# Side-chain choices for a nanobody against a thioredoxin-like protein

The target is a protein from Pseudomonadota bacteria that contains a thioredoxin-like fold.

Target sequence: MRYRARYAALLCLALSGAEPALSGQLHLATDLNQTGALSETRGIPIVLFFSTADCEYCEAVRTEFLNHITTDTDKTERALLREIRLDSVDQLVGFDRQQTTHAGFADRRGIELVPTIQFTDGRGTELEDQIVGLGTLGFYGAYLDRGIDRALDKLRNQIKD

The binder is a 120-residue nanobody with this starting sequence: QVQLVESGGGVVQPGRSLRLSCAASGFTYPIPFSGWYRQAPGKQRELVASIYVSSGSTNYADSVKGRFTISRDNSKNTMYLQMNSLKPEDTAVYYCATLANLPGLVLIYWGQGTQVTVSS

Structure prediction before any mutation:
Amino acid sequence: MRYRARYAALLCLALSGAEPALSGQLHLATDLNQTGALSETRGIPIVLFFSTADCEYCEAVRTEFLNHITTDTDKTERALLREIRLDSVDQLVGFDRQQTTHAGFADRRGIELVPTIQFTDGRGTELEDQIVGLGTLGFYGAYLDRGIDRALDKLRNQIKD
Amino acid sequence: QVQLVESGGGVVQPGRSLRLSCAASGFTYPIPFSGWYRQAPGKQRELVASIYVSSGSTNYADSVKGRFTISRDNSKNTMYLQMNSLKPEDTAVYYCATLANLPGLVLIYWGQGTQVTVSS
């Protein structure tokens, strides 16, 4: 019966593990300093997805590629996905704890067209070339996967040093 | 040639009103979103008001809610910013911006800006 008490505590931890299963989902950014700390702790890149509301190509990227990003296993993350809306006045804490808005952050990152994807480290430094526009839908998934893989490799090499 | 032309800026006393206009031309696709940004000296540019054409939905930064009103005349492809109860902290260059839907992307176009100065 003592073994059951330990398993009850482990079950509580297992229930809280639902966060890893949800962390592969795209979330509207609220605090990129916190996301940056998670990126550093987990050794995974941040995928910044720049979008607007009435943007059909942004919706295609979101629904066909970003909402379905998974790792090699359901329990392992490969990237933290955060959406930034160029057309939003919603508040956002930047990588350096600066108070800003989605529109202000996108403007400072030089984003002039959407959809755009940036691959960053936990401090917001770009690790790979961004993906700008949609181009042809058939190649987008491959570009996204390659960008994540290369960003992961760079982070893992930096961490080893 | 795509162009956004702002007008209506000037120098006014606190508590007064201004109306800014932004005329859009040269777009071959519908304009789904238009916004007003402002940049004060030494400050980051900020979105202060926006409007979606399809829904008529508007959004405002907290600093201007209740004082500024964005509107649009679709027949003239012109956007307006009514700025009431102006304060010294509203002093900035005001830029209109719009989204253009192009094949495979949405592009932001910027006007050149119009100066608004609120001083005693």

The site is built mostly from target loops: Thr52 to Cys55, Leu86 to Val89, Ile111 to Pro115, and Gly133 with Leu134. Target helices add Tyr57, Ala103, Asp107 and Arg108. Numbering is sequential along each chain and follows no antibody scheme.

Of the nanobody's three variable loops, CDR1 and CDR2 meet target Asp87, while CDR3 pairs its backbone with target Glu112 and Val114. In the binder's framework, Gln44 hydrogen-bonds to target Arg108, Arg45 forms a salt bridge with target Asp107, and Leu47 rests against target Val89 and Ala103.

All structures and binding outcomes here are computed rather than measured. Each design is built on the running best, initially the starting sequence, and compared with it.

## Design 1: G104L

Binder Gly104, in CDR3, makes backbone hydrogen bonds to target Tyr57 and Leu134. The mutation to leucine is predicted neither to help nor to hurt binding. Leu104 keeps the bond to Tyr57 and leans against that residue, but loses the bond to Leu134. The gain and loss may cancel, and glycine stays.

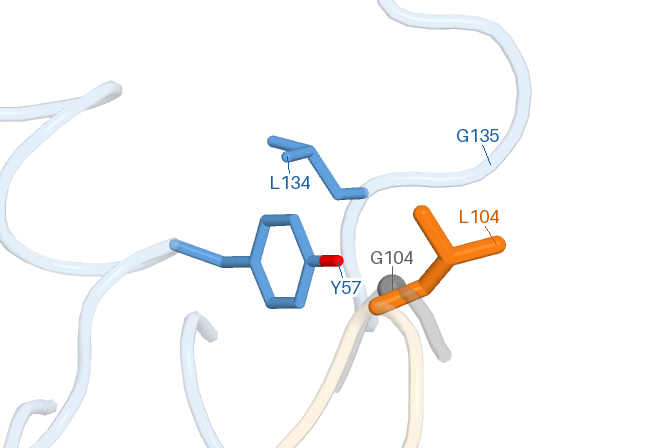
G104L, with the old residue in gray, the new side chain in orange, and target Tyr57, Leu134 and Gly135 in blue. Throughout, dashed lines are the polar contacts of just the one model drawn; the text counts only contacts that most of the models share.

## Design 2: S54R

Binder Ser54 sits in CDR2 with no steady target contact. When it comes to arginine here, predicted binding stays where it was. Arg54 forms a salt bridge with target Asp54, but such a pair may only repay the cost of shedding water and ordering a long side chain. Serine remains.

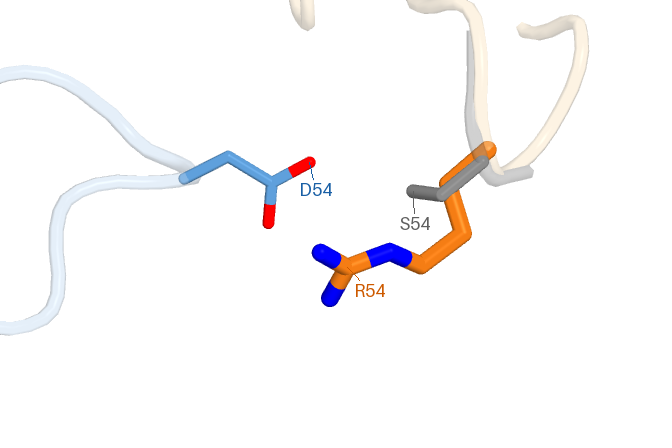
S54R beside target Asp54.

## Design 3: G104M

Methionine now replaces binder Gly104, the backbone partner of target Tyr57 and Leu134. The mutation appears inconsequential for predicted binding and is not kept. Like leucine, methionine stays bonded to Tyr57 and adds packing there while giving up the Leu134 bond, which suggests the same even trade.

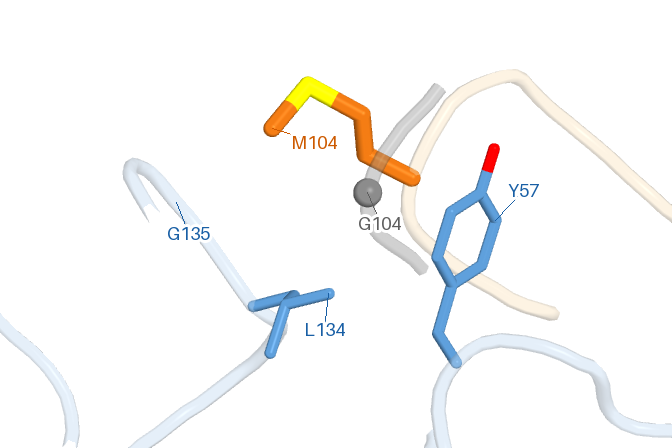
G104M with target Tyr57, Leu134 and Gly135.

## Design 4: S54H

Histidine puts a polar ring in place of binder Ser54, which has no regular partner on the target. The modeled complex suggests no change in binding versus the running best. His54 finds no lasting contact either, probably explaining the indifference, and serine stays.

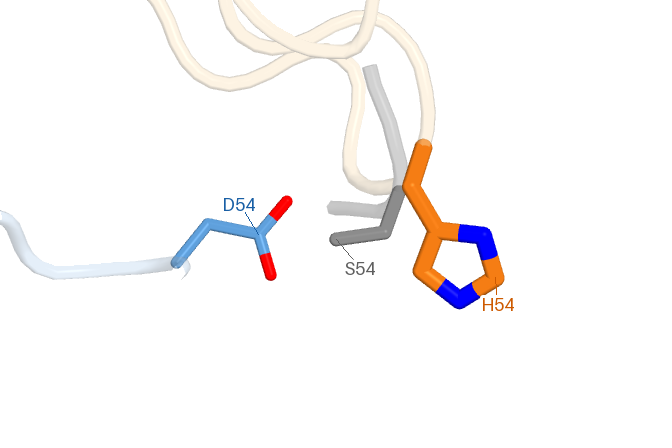
S54H near target Asp54.

## Design 5: F33Y

Binder Phe33, in CDR1, lies against target Asp87, and tyrosine adds a hydroxyl to its ring. With this mutation, predicted affinity holds. Tyr33 touches Asp87 without gaining a hydrogen bond, so the hydroxyl seems to contribute little. The starting sequence is still the running best.

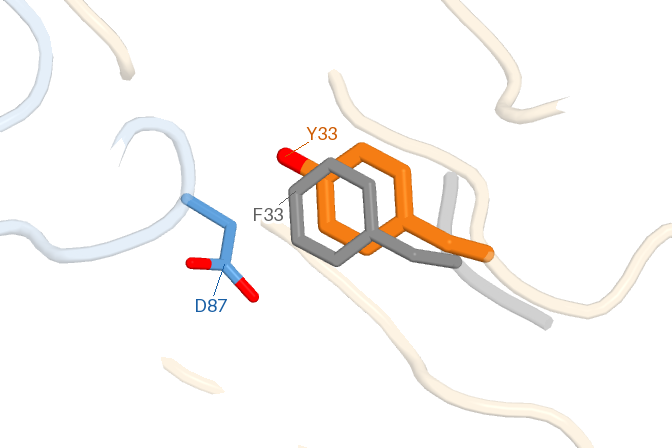
F33Y beside target Asp87.

## Design 6: S54T and L102T

Threonine replaces both binder Ser54, which lacks a steady contact, and CDR3 Leu102, which only grazes target Tyr57. Computationally, this binder binds unfavorably compared with the running best, and both mutations are dropped.

The complex cannot be placed reliably, so there are no new contacts to interpret. Threonine branches close to the backbone and might disturb the shape of either loop, but neither mutation can be singled out.

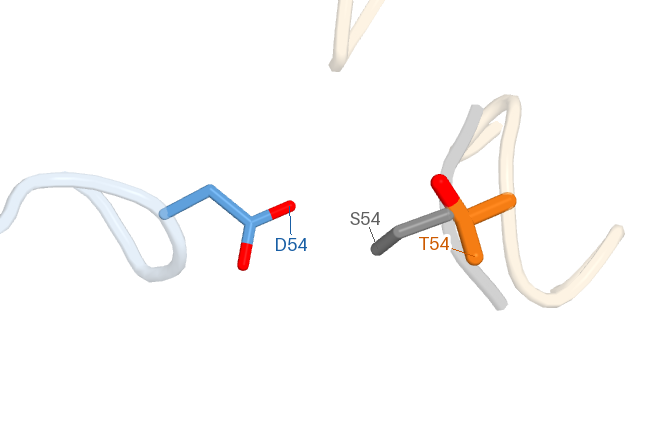
S54T near target Asp54.

## Design 7: F33W

Tryptophan offers a larger ring system where binder Phe33 meets target Asp87. The mutation is predicted to help binding greatly, and this design becomes the running best.

Trp33 still rests on Asp87, so no new partner accounts for the gain. Plausibly the broad indole covers this patch more fully or braces the neighboring binder loops. Since tyrosine makes no difference, ring area is a likelier explanation than added polarity.

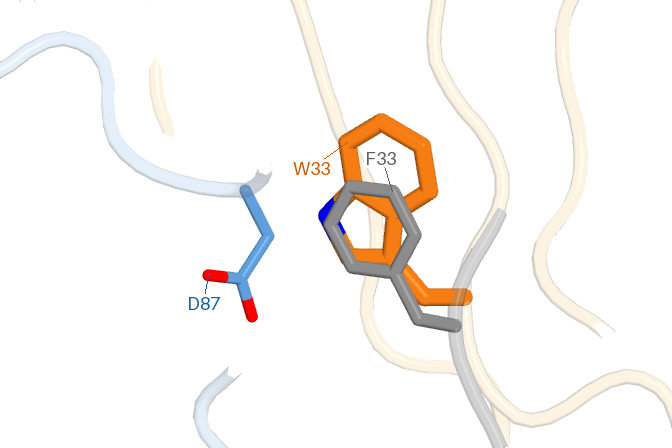
F33W beside target Asp87.

## Design 8: I108V

Binder Ile108, in CDR3, packs against target Glu112 and pairs with its backbone. When it is shortened to valine, predicted binding gets worse, so isoleucine stays.

Val108 keeps both kinds of contact, which leaves the decline without an obvious cause. The smaller side chain may simply bury less surface at the edge of the target loop.

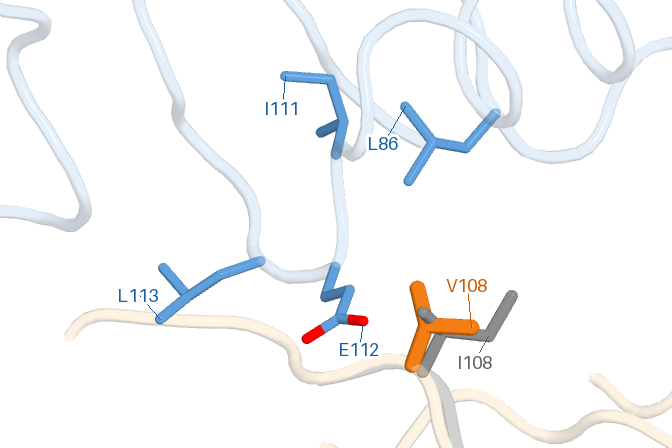
I108V among target Leu86, Ile111, Glu112 and Leu113.

## Design 9: L107D

Binder Leu107, also in CDR3, makes a hydrophobic contact with target Leu113. Aspartate here appears severely detrimental to predicted binding and is rejected.

No dependable bound arrangement emerges. The likely problem is that a carboxylate must give up water to sit against leucine and receives nothing in return. Nearby target Glu112 may also repel it.

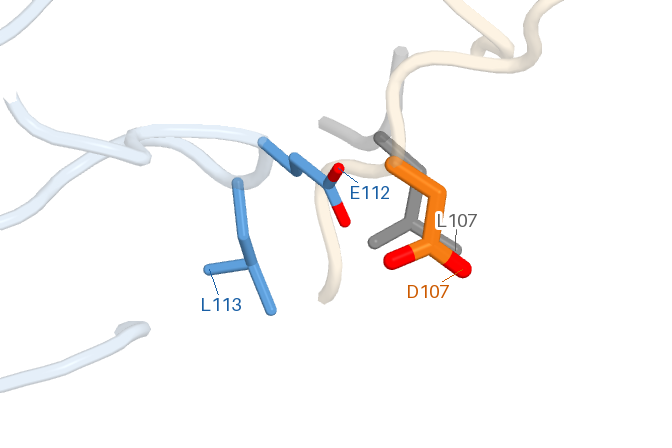
L107D laid onto the earlier design's pose, with target Glu112 and Leu113.

## Design 10: Y52F and L107I

Binder Tyr52, in CDR2, touches target Ala53 and Asp87 and hydrogen-bonds to the latter. It becomes phenylalanine, while binder Leu107, against target Leu113, becomes isoleucine. The modeled complex suggests that the pair leaves binding about the same, and neither is carried forward.

Phe52 loses the hydrogen bond, but both new residues retain their packing partners. Unless opposing effects cancel, nonpolar contact seems to matter more here than the hydroxyl or the exact branching.

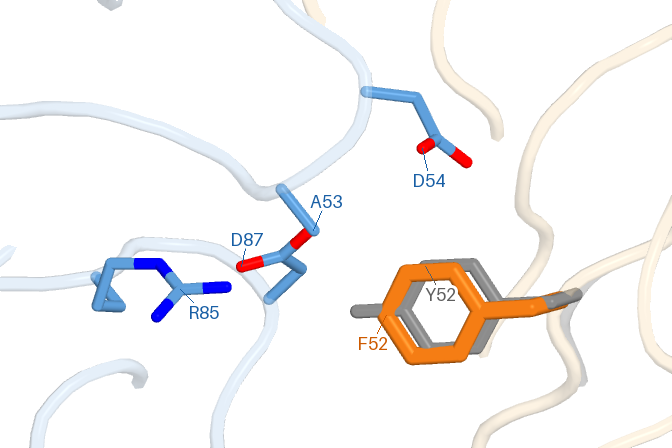
Y52F with target Ala53, Asp54, Arg85 and Asp87.

## Design 11: I108K

Lysine brings a positive charge to binder position 108, where isoleucine contacts target Glu112. Expected affinity holds, and the running best is unchanged.

Lys108 preserves the packing and backbone bond without forming a salt bridge, and binder Trp110 gains a hydrogen bond to Glu112. Lysine's long carbon stem may supply the surface that valine lacks.

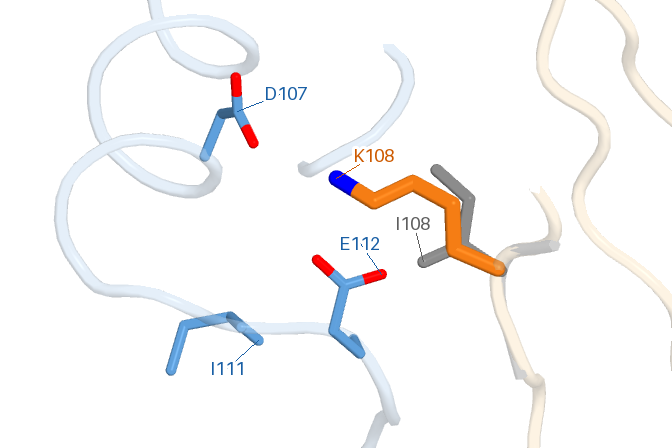
I108K with target Asp107, Ile111 and Glu112.

## Design 12: P32S

Binder Pro32, next to Trp33 in CDR1, has no persistent target contact and is changed to serine. Computationally, this binder binds more favorably than the running best and takes its place.

Ser32 makes no steady contact either, and the visible shifts are in CDR3. Binder Gly104 pairs with the backbone of target Tyr57 instead of Leu134, and binder Leu105 now reaches Tyr57. Removing proline's constraint may let the loops settle differently, though the contacts do not establish this.

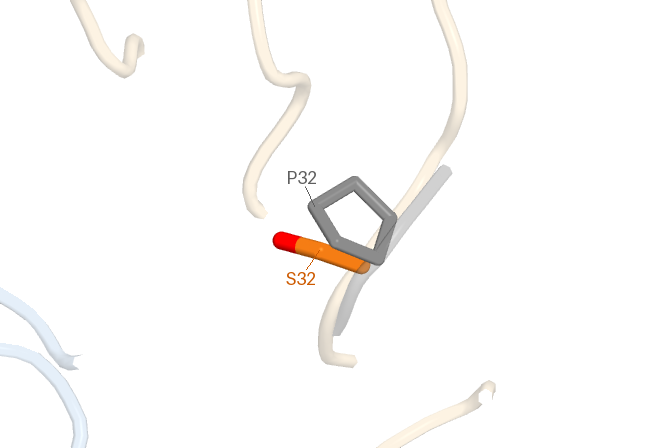
P32S, with no target residue close enough to be drawn.

## Design 13: S34M and L105A

Binder Ser34, a CDR1 residue without a steady target partner, becomes methionine. CDR3 Leu105, which touches target Tyr57, Leu113 and Gly133, becomes alanine. Together the mutations are predicted to help binding, and both join the running best.

Met34 has no regular target contact, and Ala105 retains only Leu113. Binder Gly104 regains its backbone pairing with target Leu134 and its earlier type of bond to Tyr57. Alanine may let CDR3 seat more comfortably, or methionine may support the binder internally, but the credit belongs to the pair.

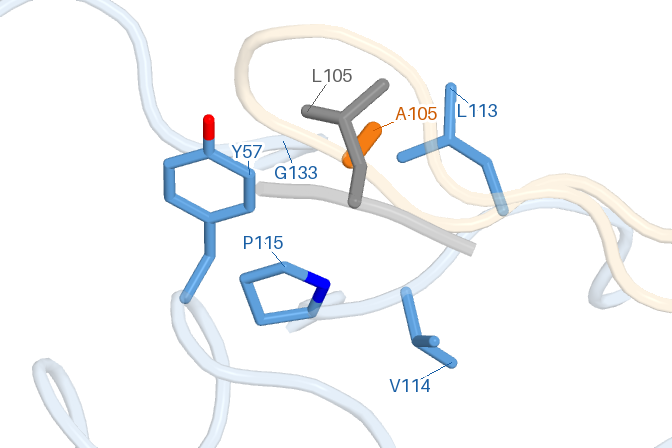
L105A with target Tyr57, Leu113, Val114, Pro115 and Gly133.

## Design 14: V106F

Binder Val106, in CDR3, nestles against target Cys55 and Val114 and pairs with the Val114 backbone. With phenylalanine here, predicted binding stays where it was, so valine remains.

The ring keeps those contacts and extends to target Asp54 and Tyr57. Binder Asn101 and Leu102 gain hydrogen bonds to Tyr57, while Asn101 loses its bond to the Asp54 backbone. There seems to be room for a ring, with the rearrangement perhaps offsetting the extra packing.

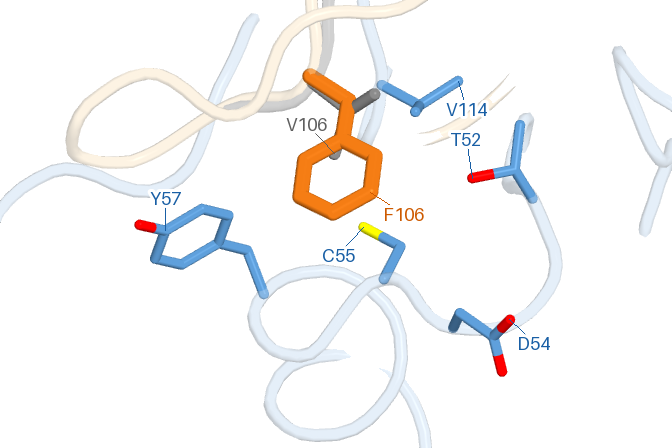
V106F among target Thr52, Asp54, Cys55, Tyr57 and Val114.

## Design 15: L102M

Binder Leu102 just brushes target Tyr57. Its mutation to methionine appears inconsequential for predicted binding and is not retained. Met102 touches Tyr57 just as lightly, as one might expect when similar hydrophobic residues are exchanged at the rim of an interface.

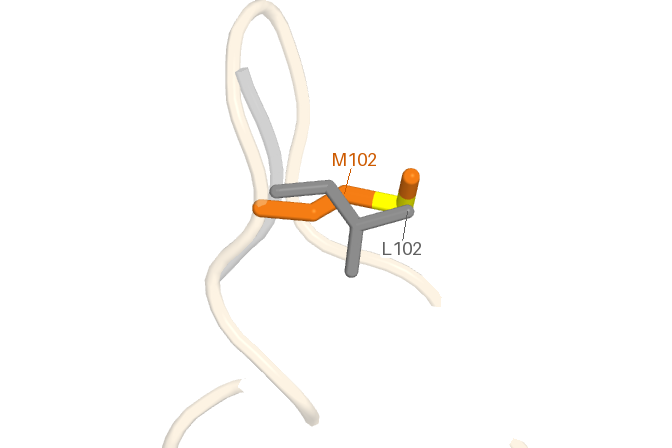
L102M, with no target residue near enough to be shown.

## Design 16: W33R and A105Y

Arginine replaces binder Trp33 at target Asp87, and tyrosine replaces binder Ala105 at target Leu113. Modeling suggests that the pair loosens binding drastically, and both mutations are discarded.

The binder's position is too uncertain to assign contacts. Arginine may be a poor substitute for the indole despite the neighboring negative charge, and tyrosine may crowd CDR3. Either or both could be responsible.

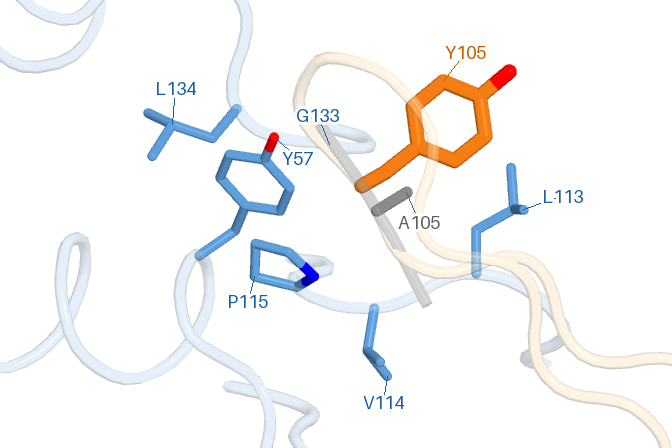
A105Y with target Tyr57, Leu113, Val114, Pro115, Gly133 and Leu134.

## Design 17: L99Q and G104I

In CDR3, binder Leu99, which lies against target Thr52, becomes glutamine. Binder Gly104, bonded to target Tyr57 and Leu134, becomes isoleucine. As a result, predicted affinity decreases sharply, and the running best stands.

Gln99 still touches Thr52 and adds a hydrogen bond to it. Ile104, however, loses glycine's backbone bonds and merely skims the target, while binder Asn101 lets go of the target Asp54 backbone. Leucine and methionine are tolerated at position 104 in the starting sequence, so isoleucine's branching near the backbone is a suspect. A cost from making position 99 polar remains possible.

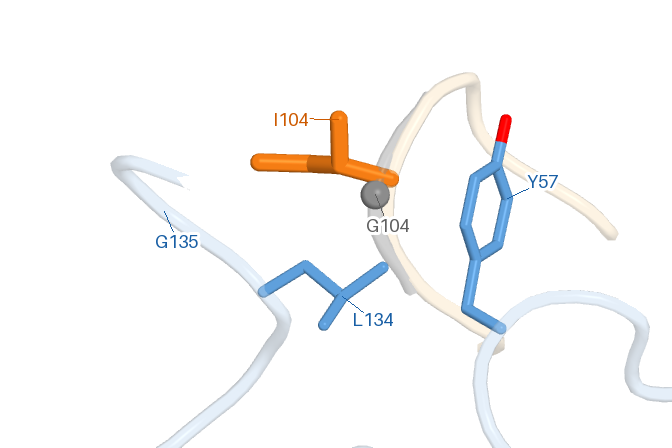
G104I with target Tyr57, Leu134 and Gly135.

## Design 18: P103G

Binder Pro103, in CDR3, makes only glancing contact with target Tyr57. Computationally, the binder carrying glycine here binds comparably to the running best, so proline stays.

Gly103 gains a backbone hydrogen bond to Tyr57, and binder Gly104 exchanges its previous bonds for pairing with the backbones of target Glu56 and Tyr57. The more flexible loop appears to find another arrangement of similar value.

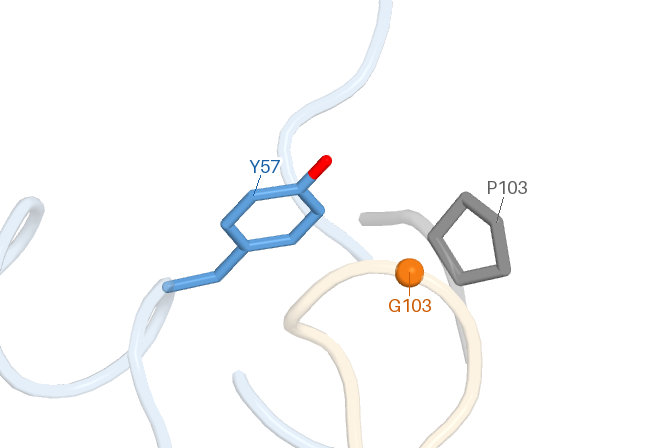
P103G beside target Tyr57.

## The final design

The overall best is design 13, which carries P32S, F33W, S34M and L105A. It is predicted to bind far better than the start, and its interface is modeled with confidence.

Final sequence: QVQLVESGGGVVQPGRSLRLSCAASGFTYPISWMGWYRQAPGKQRELVASIYVSSGSTNYADSVKGRFTISRDNSKNTMYLQMNSLKPEDTAVYYCATLANLPGAVLIYWGQGTQVTVSS

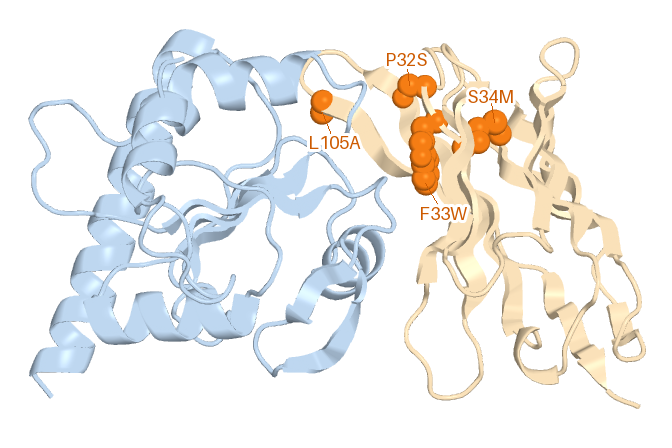
The whole final complex, with the target in pale blue, the binder in pale orange, and side chains that differ from the start as orange spheres.

## What this target wants from a binder

The predictions favor a CDR3 that bonds through its backbone, with binder Gly104, Val106 and Ile108 pairing with target Leu134, Val114 and Glu112, respectively. Against target Leu113, they favor leucine or isoleucine at binder position 107, and alanine at 105 in combination with Met34. Binder position 106 accepts valine or phenylalanine, while 108 does better with isoleucine or lysine than with valine.

At target Asp87, the strongest preference is for tryptophan at binder position 33, with serine preferred to proline just before it and an aromatic ring at binder position 52. Binder Leu99 and Asn101 meet target Thr52 and Asp54. Framework Gln44, Arg45, Leu47 and Trp110 complete the modeled interface, though no design varies them.

Above all, the predictions argue against aspartate at binder position 107 and against the pairs W33R with A105Y and L99Q with G104I. They also disfavor S54T with L102T. An added salt bridge to target Asp54 or extra packing against Tyr57 brings no clear predicted gain, so a new contact should always be weighed against what the binder gives up to make it.